# Antibody design against a Vibrionales DUF2799 domain-containing protein

Target, possibly one domain of the protein: MRKTIVVGLLIGLAGCAASTQQLAEDGDWSEIGYRDGLRGQTQRSYSALNKFGQANQADYDQGYLKGVAEYCNPDHAYQIGLSGFNYEGVCEGTEEAQRFRMEWQRGWADSNN

Starting antibody Fv: VH: QVQLVQSGAEVKKPGSSVKVSCKASGGTISSHFISWVRQAPGQGLEWMGWILPKIGRENYAQKFQGRVIITADESSNTAYMELNSLKSEDTAVYYCAKIGTGSSNTRNSGIPLALDIWGQGTMVTVSS VL: DIVLTQTPLSLPVSLGDQASISCRSSQSLLNIRGNNRLHWYLQKPGQSPKLLIYKASNRFSGVPDRFSGSGSGTDFTLKISRVEAEDLGVYFCSQESFAPRVTFGAGTKLELK

Computed backbone of the complex, before any changes:
Amino acid sequence: MRKTIVVGLLIGLAGCAASTQQLAEDGDWSEIGYRDGLRGQTQRSYSALNKFGQANQADYDQGYLKGVAEYCNPDHAYQIGLSGFNYEGVCEGTEEAQRFRMEWQRGWADSNN
Amino acid sequence: QVQLVQSGAEVKKPGSSVKVSCKASGGTISSHFISWVRQAPGQGLEWMGWILPKIGRENYAQKFQGRVIITADESSNTAYMELNSLKSEDTAVYYCAKIGTGSSNTRNSGIPLALDIWGQGTMVTVSS
Amino acid sequence: DIVLTQTPLSLPVSLGDQASISCRSSQSLLNIRGNNRLHWYLQKPGQSPKLLIYKASNRFSGVPDRFSGSGSGTDFTLKISRVEAEDLGVYFCSQESFAPRVTFGAGTKLELK
Repeated sequence: MRKTIVVGLLIGLAGCAASTQQLAEDGDWSEIGYRDGLRGQTQRSYSALNKFGQANQADYDQGYLKGVAEYCNPDHAYQIGLSGFNYEGVCEGTEEAQRFRMEWQRGWADSNN
Repeated sequence: QVQLVQSGAEVKKPGSSVKVSCKASGGTISSHFISWVRQAPGQGLEWMGWILPKIGRENYAQKFQGRVIITADESSNTAYMELNSLKSEDTAVYYCAKIGTGSSNTRNSGIPLALDIWGQGTMVTVSS
Repeated sequence: DIVLTQTPLSLPVSLGDQASISCRSSQSLLNIRGNNRLHWYLQKPGQSPKLLIYKASNRFSGVPDRFSGSGSGTDFTLKISRVEAEDLGVYFCSQESFAPRVTFGAGTKLELK
């Protein structure tokens, strides 16, 4: 594949987010997991992760749990609902799940008709 | 009250990139949508996209999809807009603005879903 | 995308006149809570836009009561009961609904005859 794509991601350090492919090449599977969890996305399968390189599932899972814990903050759930992104249920089973769901639903209702 | 202060004016050549910063003071950006809006000289307002910094999720206007990257850094309380492959048509004032929220504990949403606080604008001139 | 059509595009006035500006939406802006997600901004010469009216009819903090907003669904109106010199500038309507995408009307320039 073209090396210039990877080099093109080096144009800025402050505020520049590395791609999933770049993180996988750097071996930073915990950061991939953290971003997935923080975005409220469901956990990726091992096979999906391996499309980016030799996956470290343990590091991914650890990062993912950290990201989910931050996503599931009910104080921000209203704004997440306003964003129009679906709630994938990743907060279910946490002690904040009910408050998160209620606040998310209110934000969703205010965003859509 | 939150204030948004943007980086200074820039002069760029066609084909290059620009990255404009938007630093918040008097509050945190992490619980707010930060929108980017531009205005070419003598023209109206054109929405470019937004980010919700707390969860690192963004949405872009279709016109800018593939050319714009909006990011945020919670530790510096700053949002960024990067526009790539600049053309002369990209000459404009670029604004960041915050969407008002109901993140307070009140259930009475008198809170507008509107751009309630605007940065001062950053002039970007693209010329050869 | 939702299209907002403002009329007129230019509105020459004398000080003390009543002014009326229309904004028509290609889709209803009512959400399921009964709020119209339409807002009005004023951009004075050389300044950033400032929020004037939110949710069709609510004056933002510090906005004089000579400004009023009305309408519902697809048809909205901004009125100025007695135009003052500080009211001159460009008025924009906007919507921030449907997965919080923002669109603007083309603007109405309020200017002296």

The site is largely helical. The heavy chain covers Arg39, Tyr71 and the stretch from His76 to Phe85, while the light chain meets the C-terminal end, Arg106 to Asn113.

H: and L: mark the binder's heavy and light chains, and target residues have no prefix. Numbering is sequential along each chain. All structures and binding outcomes here are computed predictions, not measurements.

## Design 1

The changes are H:lysine 54 to phenylalanine, H:glycine 110 to tyrosine and H:isoleucine 111 to serine. The lysine, in CDR-H2, rests against His76; the other two, in CDR-H3, make no lasting contact.

Introducing them greatly increases predicted affinity, and all are kept. The pose shifts, H:Phe54 touches both His76 and Ile80, and L:Ile32 gains backbone hydrogen bonds. An aromatic ring plausibly suits the Ile80 patch better than a charge, though its effect is not isolated.

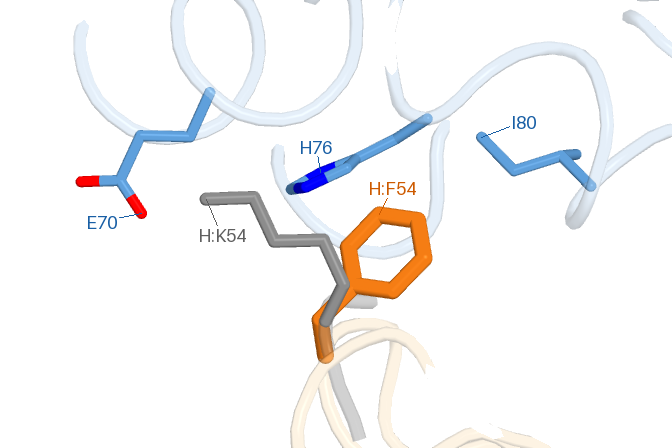
H:lysine 54 (gray) to phenylalanine (orange), with target residues Glu70, His76 and Ile80 (blue). Here and below, any dashes link polar atoms that lie close in one sampled model; some don't hold up in repeat predictions, and the text doesn't count them.

## Design 2

This design changes H:phenylalanine 33 to tyrosine, H:isoleucine 55 to leucine, L:arginine 37 to tyrosine and L:phenylalanine 98 to leucine. Beforehand, H:Phe33 contacts Gln79, Leu82 and Ser83, H:Ile55 meets Tyr71, L:Arg37 hydrogen-bonds to Asp110 and Ser111, and L:Phe98 grazes Ser111.

The modelled grip loosens sharply relative to design 1. The antibody lands elsewhere, around Gln43 and Asp61, suggesting that the changes together undermine the original fit.

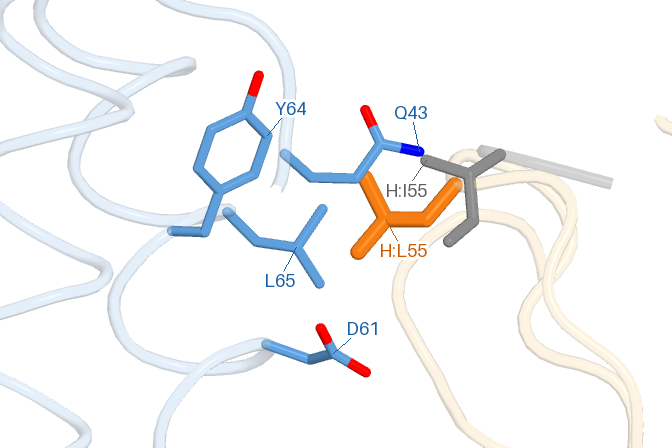
H:isoleucine 55 to leucine near Gln43, Asp61, Tyr64 and Leu65, with the old binder overlaid on the new pose.

## Design 3

The changes are H:glycine 56 to serine, H:glutamate 58 to proline and L:phenylalanine 98 to isoleucine. The glycine's backbone hydrogen-bonds to Arg39; the others brush Phe85 and Ser111, respectively.

In the model, this set appears to compromise binding severely, so design 1 stays. H:Ser56 keeps the Arg39 bond and L:Ile98 reaches Leu82, but the pose shifts and L:Ile32 loses its backbone bonds. Proline may also distort CDR-H2.

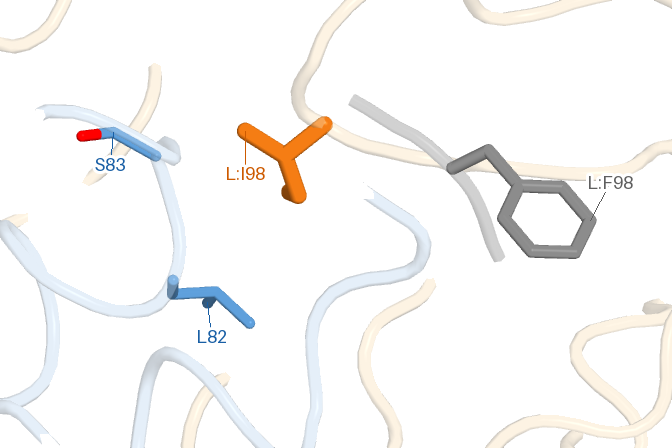
L:phenylalanine 98 to isoleucine near Leu82 and Ser83, with the old binder overlaid on the new pose.

## Design 4

This design changes H:glycine 56 to aspartate and L:asparagine 35 to aspartate. The glycine bonds to Arg39 through its backbone, and the asparagine skims Asp110.

I read the prediction as a gain for binding, and both changes carry forward. H:Asp56 adds a salt bridge to Arg39, which probably outweighs placing L:Asp35 near the similarly charged Asp110.

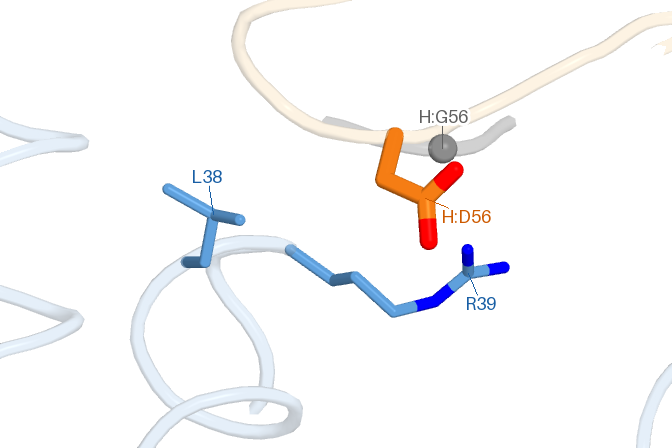
H:glycine 56 to aspartate, with Leu38 and Arg39.

## Design 5

The changes are H:arginine 57 to asparagine, H:leucine 113 to methionine and L:leucine 30 to proline. The arginine lies against Arg39 and Phe85 and bonds to Arg39's backbone. H:Leu113 contacts Leu82 and Asp110, and L:Leu30 grazes Asn113.

Introducing these into design 4 greatly decreases predicted affinity. H:Asn57 bonds to Ser83 but leaves Arg39, and L:Asn31 and L:Ile32, just after the new proline, lose contacts. Both ends of the interface may suffer.

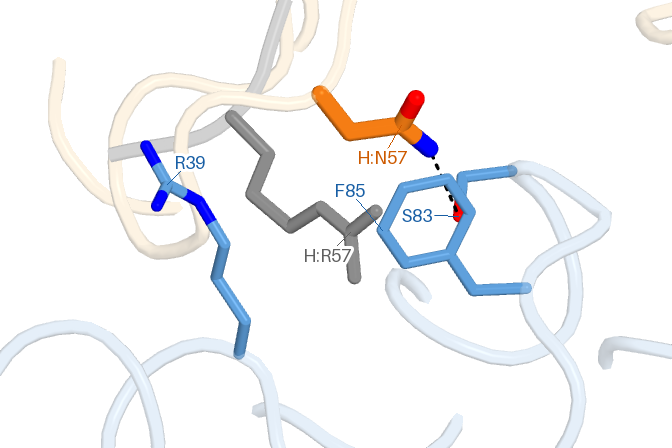
H:arginine 57 to asparagine, with Arg39, Ser83 and Phe85.

## Design 6

This design changes H:serine 109 to glycine and L:isoleucine 32 to arginine. The serine has no stable contact; the isoleucine, in CDR-L1, sits against Ala109, Asn112 and Asn113.

The modelled grip neither tightens nor loosens appreciably, so design 4 stays. L:Arg32 bonds to Trp108's backbone but gives up the Asn112 bond and Asn113 contact, apparently an even trade.

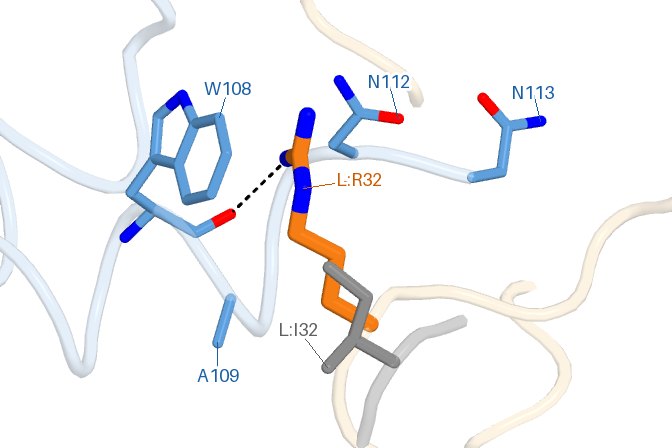
L:isoleucine 32 to arginine, with Trp108, Ala109, Asn112 and Asn113.

## Design 7

H:serine 109 to glycine and L:isoleucine 32 to arginine return, alongside H:phenylalanine 33 to isoleucine and L:leucine 30 to valine. The phenylalanine covers Gln79, Leu82 and Ser83; the leucine brushes Asn113.

The combination appears to boost computed binding and becomes the best design so far. H:Ile33 touches only Gln79, while H:Leu52 moves onto Ile80, Ser83 and Phe85. L:Val30's backbone bonds to Asn112, and L:Arg32 hydrogen-bonds with Trp108, Ala109, Ser111 and Asn112. Given design 6, the gain probably needs H:Ile33, L:Val30 or both, perhaps working with the arginine.

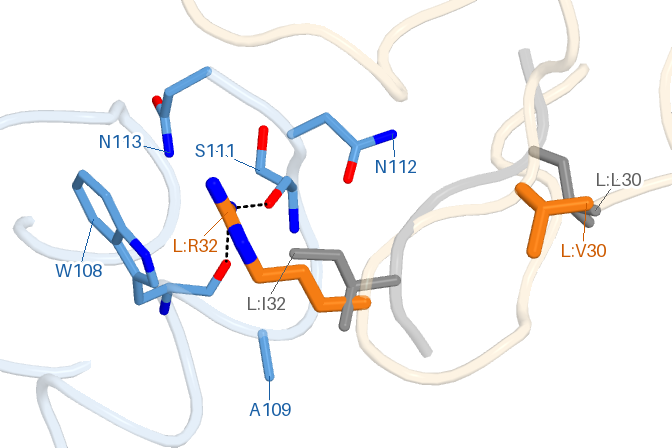
L:isoleucine 32 to arginine and L:leucine 30 to valine, with Trp108, Ala109, Ser111 and Asn112.

## Design 8

The changes are H:proline 53 to leucine and L:arginine 32 to tyrosine. The proline has no lasting contact, whereas the arginine bonds to the backbone of Trp108 and Ser111.

As I see it, this is a large predicted loss against design 7. L:Tyr32 makes neither bond, plausibly because it cannot match arginine's several hydrogen-bond donors. Losing proline could also loosen CDR-H2.

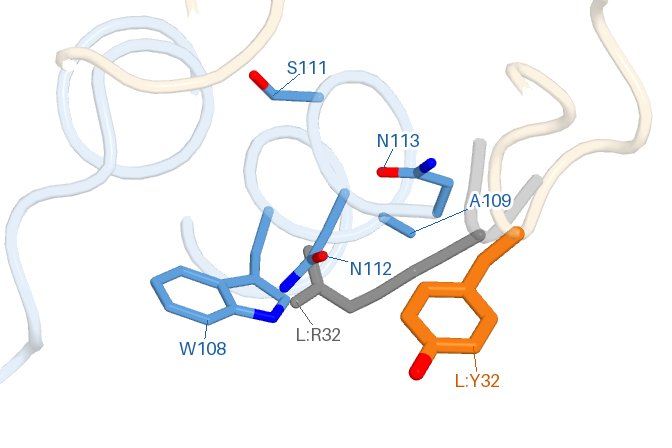
L:arginine 32 to tyrosine, with Trp108, Ala109, Ser111 and Asn112.

## Design 9

L:arginine 32 to tyrosine recurs with H:histidine 32 to serine, H:isoleucine 55 to glutamate and L:serine 97 to tyrosine. The histidine grazes Gln79, the isoleucine rests on Tyr71 and Ile80, and L:Ser97 pairs backbone to backbone with Asn112.

Introducing these sharply decreases predicted affinity. No reliable pose emerges, so contacts cannot explain the result, though a charge beside Tyr71 and Ile80 is one suspect.

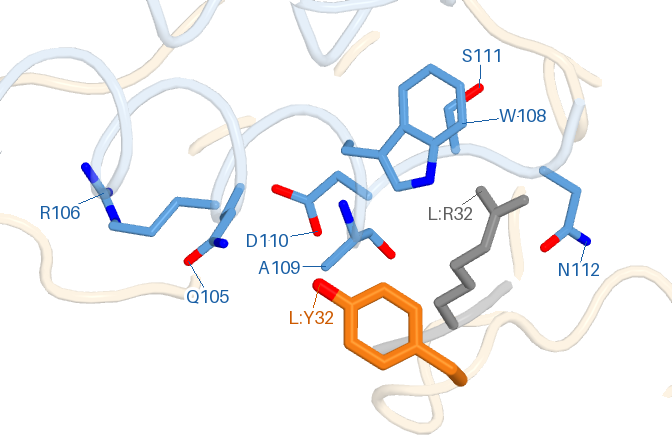
L:arginine 32 to tyrosine, overlaid on the earlier pose near Trp108, Ala109, Ser111 and Asn112.

## Design 10

This design changes H:aspartate 56 to glycine and H:leucine 113 to isoleucine. The aspartate forms the Arg39 salt bridge, and the leucine contacts Tyr78 and Asp110.

The modelled grip loosens relative to design 7. H:Gly56 retains only the backbone bond, and H:Ile113 has no steady partner. The missing salt bridge is the likelier cause, consistent with design 4.

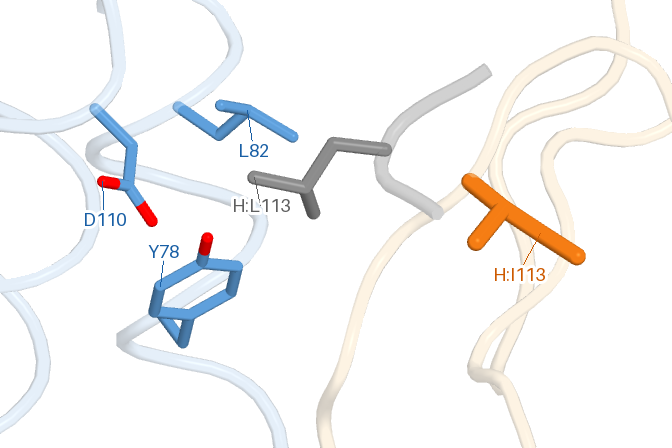
H:leucine 113 to isoleucine, with Tyr78, Leu82 and Asp110.

## Design 11

The changes, both in CDR-H3, are H:isoleucine 99 to leucine and H:glycine 102 to glutamate. The isoleucine just reaches Leu82; the glycine has no stable contact.

By the model's estimate, the pair appears neutral, and it is not kept. Contacts stay the same, suggesting that both positions are peripheral.

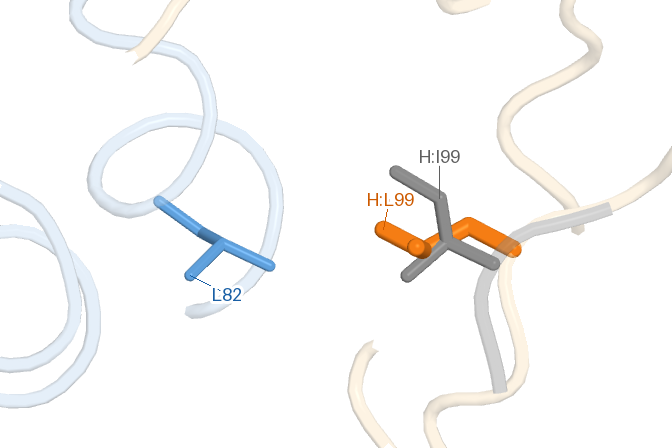
H:isoleucine 99 to leucine, with Leu82.

## Design 12

This design changes H:asparagine 105 to proline, H:arginine 107 to serine and H:asparagine 108 to glycine. Only H:Asn108 engages the target, hydrogen-bonding to Arg106.

To my eye, this is a non-event for predicted binding, and design 7 stays. The bond disappears and H:Pro105 merely brushes Arg106, so this stretch probably contributes little.

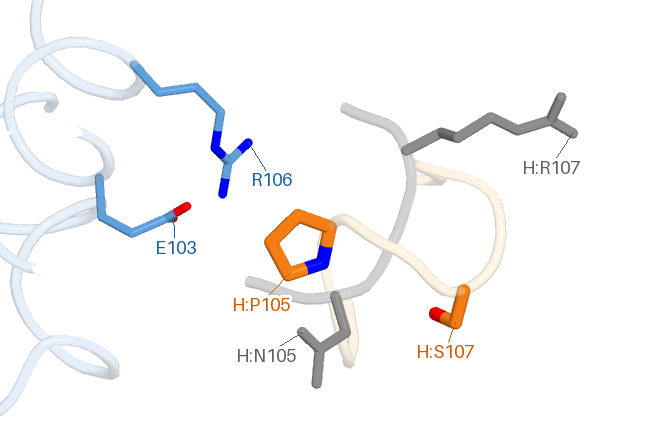
H:asparagine 105 to proline and H:arginine 107 to serine, with Glu103 and Arg106.

## Design 13

The changes are H:arginine 107 to serine, H:asparagine 108 to glycine and H:leucine 113 to isoleucine. Beforehand, the asparagine bonds to Arg106 and the leucine meets Tyr78 and Asp110.

Introducing them leaves predicted affinity essentially unchanged, and none is kept. The pose shifts and H:Ile113 again lacks steady contact. Its tolerance here further implicates the loss of H:Asp56 in design 10.

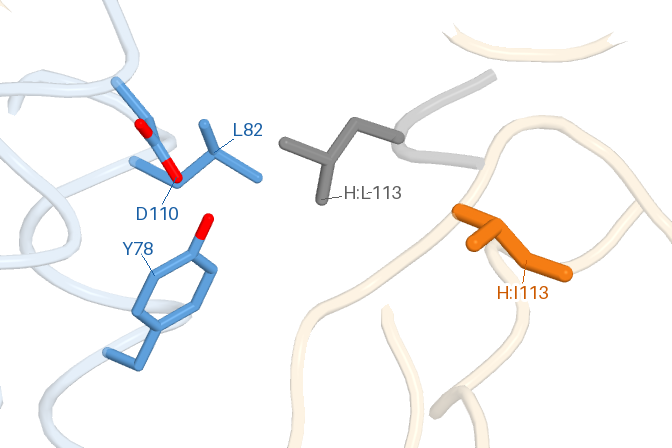
H:leucine 113 to isoleucine, with Tyr78, Leu82 and Asp110.

## Design 14

This design changes H:isoleucine 55 to asparagine, H:arginine 57 to isoleucine, H:serine 104 to glutamine and L:serine 97 to glutamate. H:Ile55 contacts Tyr71 and Ile80, H:Arg57 spans Arg39 and Phe85, H:Ser104 skims Asp75, and L:Ser97 bonds to Asn112.

The modelled grip loosens greatly. H:Asn55 turns to Leu38 and Arg39, H:Ile57 keeps only Phe85, and L:Glu97 touches Asn112 without the backbone bond. Lost nonpolar packing and lost hydrogen bonds may both contribute.

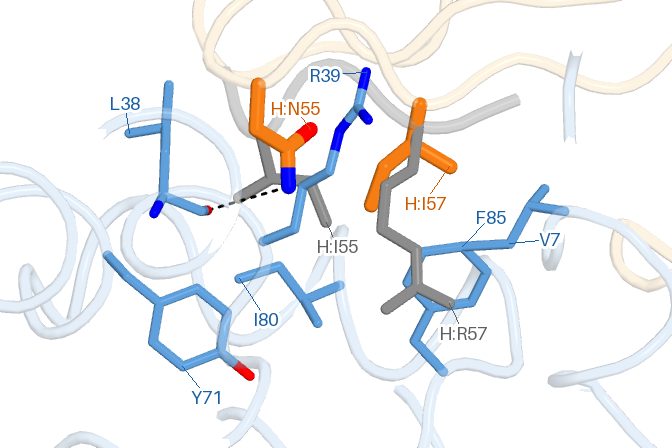
H:isoleucine 55 to asparagine and H:arginine 57 to isoleucine, with Leu38, Arg39, Tyr71, Ile80 and Phe85.

## Design 15

The changes are H:phenylalanine 54 to aspartate and H:threonine 101 to isoleucine. The ring lies on His76 and Gln79; the threonine lightly touches Tyr78, Gln79 and Leu82.

The pair appears to compromise computed binding severely. There is no dependable pose to interpret, but a cost from swapping the ring for a charge would fit design 1.

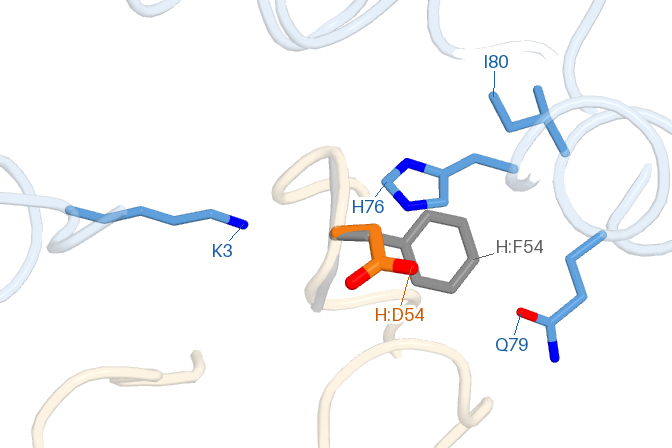
H:phenylalanine 54 to aspartate, with Lys3, His76, Gln79 and Ile80.

## What the predictions favor

Design 7 is best overall, with a confidently modelled interface and far better predicted binding than the start. It combines the changes from designs 1, 4 and 7.

Final sequence: VH: QVQLVQSGAEVKKPGSSVKVSCKASGGTISSHIISWVRQAPGQGLEWMGWILPFIDRENYAQKFQGRVIITADESSNTAYMELNSLKSEDTAVYYCAKIGTGSSNTRNGYSPLALDIWGQGTMVTVSS VL: DIVLTQTPLSLPVSLGDQASISCRSSQSLVNRRGDNRLHWYLQKPGQSPKLLIYKASNRFSGVPDRFSGSGSGTDFTLKISRVEAEDLGVYFCSQESFAPRVTFGAGTKLELK

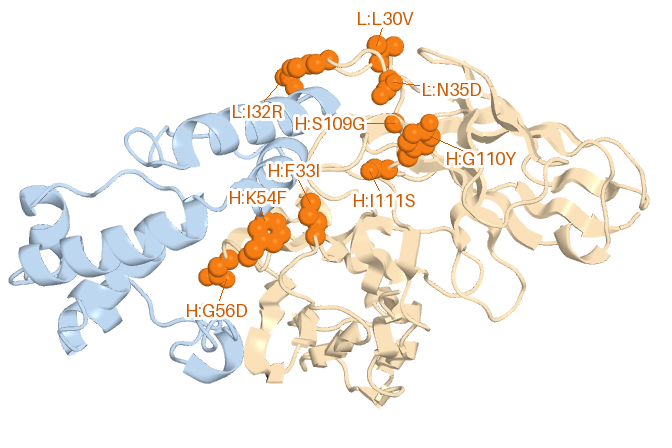
The final complex, with the target pale blue, the binder pale orange and side chains that differ from the start as orange spheres.

The predictions favor two anchors, although changes always come in groups, so individual roles are inferred. In CDR-H2, aromatic H:Phe54 and aliphatic H:Leu52 and H:Ile55 cover the surface around Ile80. Beside them, acidic H:Asp56 pairs with Arg39, and the long H:Arg57 reaches that residue's backbone.

On the light chain, the predictions favor hydrogen bonds to the target's C-terminal backbone, from L:Asn31, L:Arg32, L:Arg37 and the CDR-L3 main chain, with L:Arg33 bridging to Asp110. L:Arg32 features in a gain only alongside the smaller H:Ile33 and L:Val30.

The middle of CDR-H3 looks tolerant. The predictions argue against charged or small polar side chains at H:54 and H:55, removing the acid at H:56, shortening H:Arg57, tyrosine at L:32, and new prolines next to either anchor.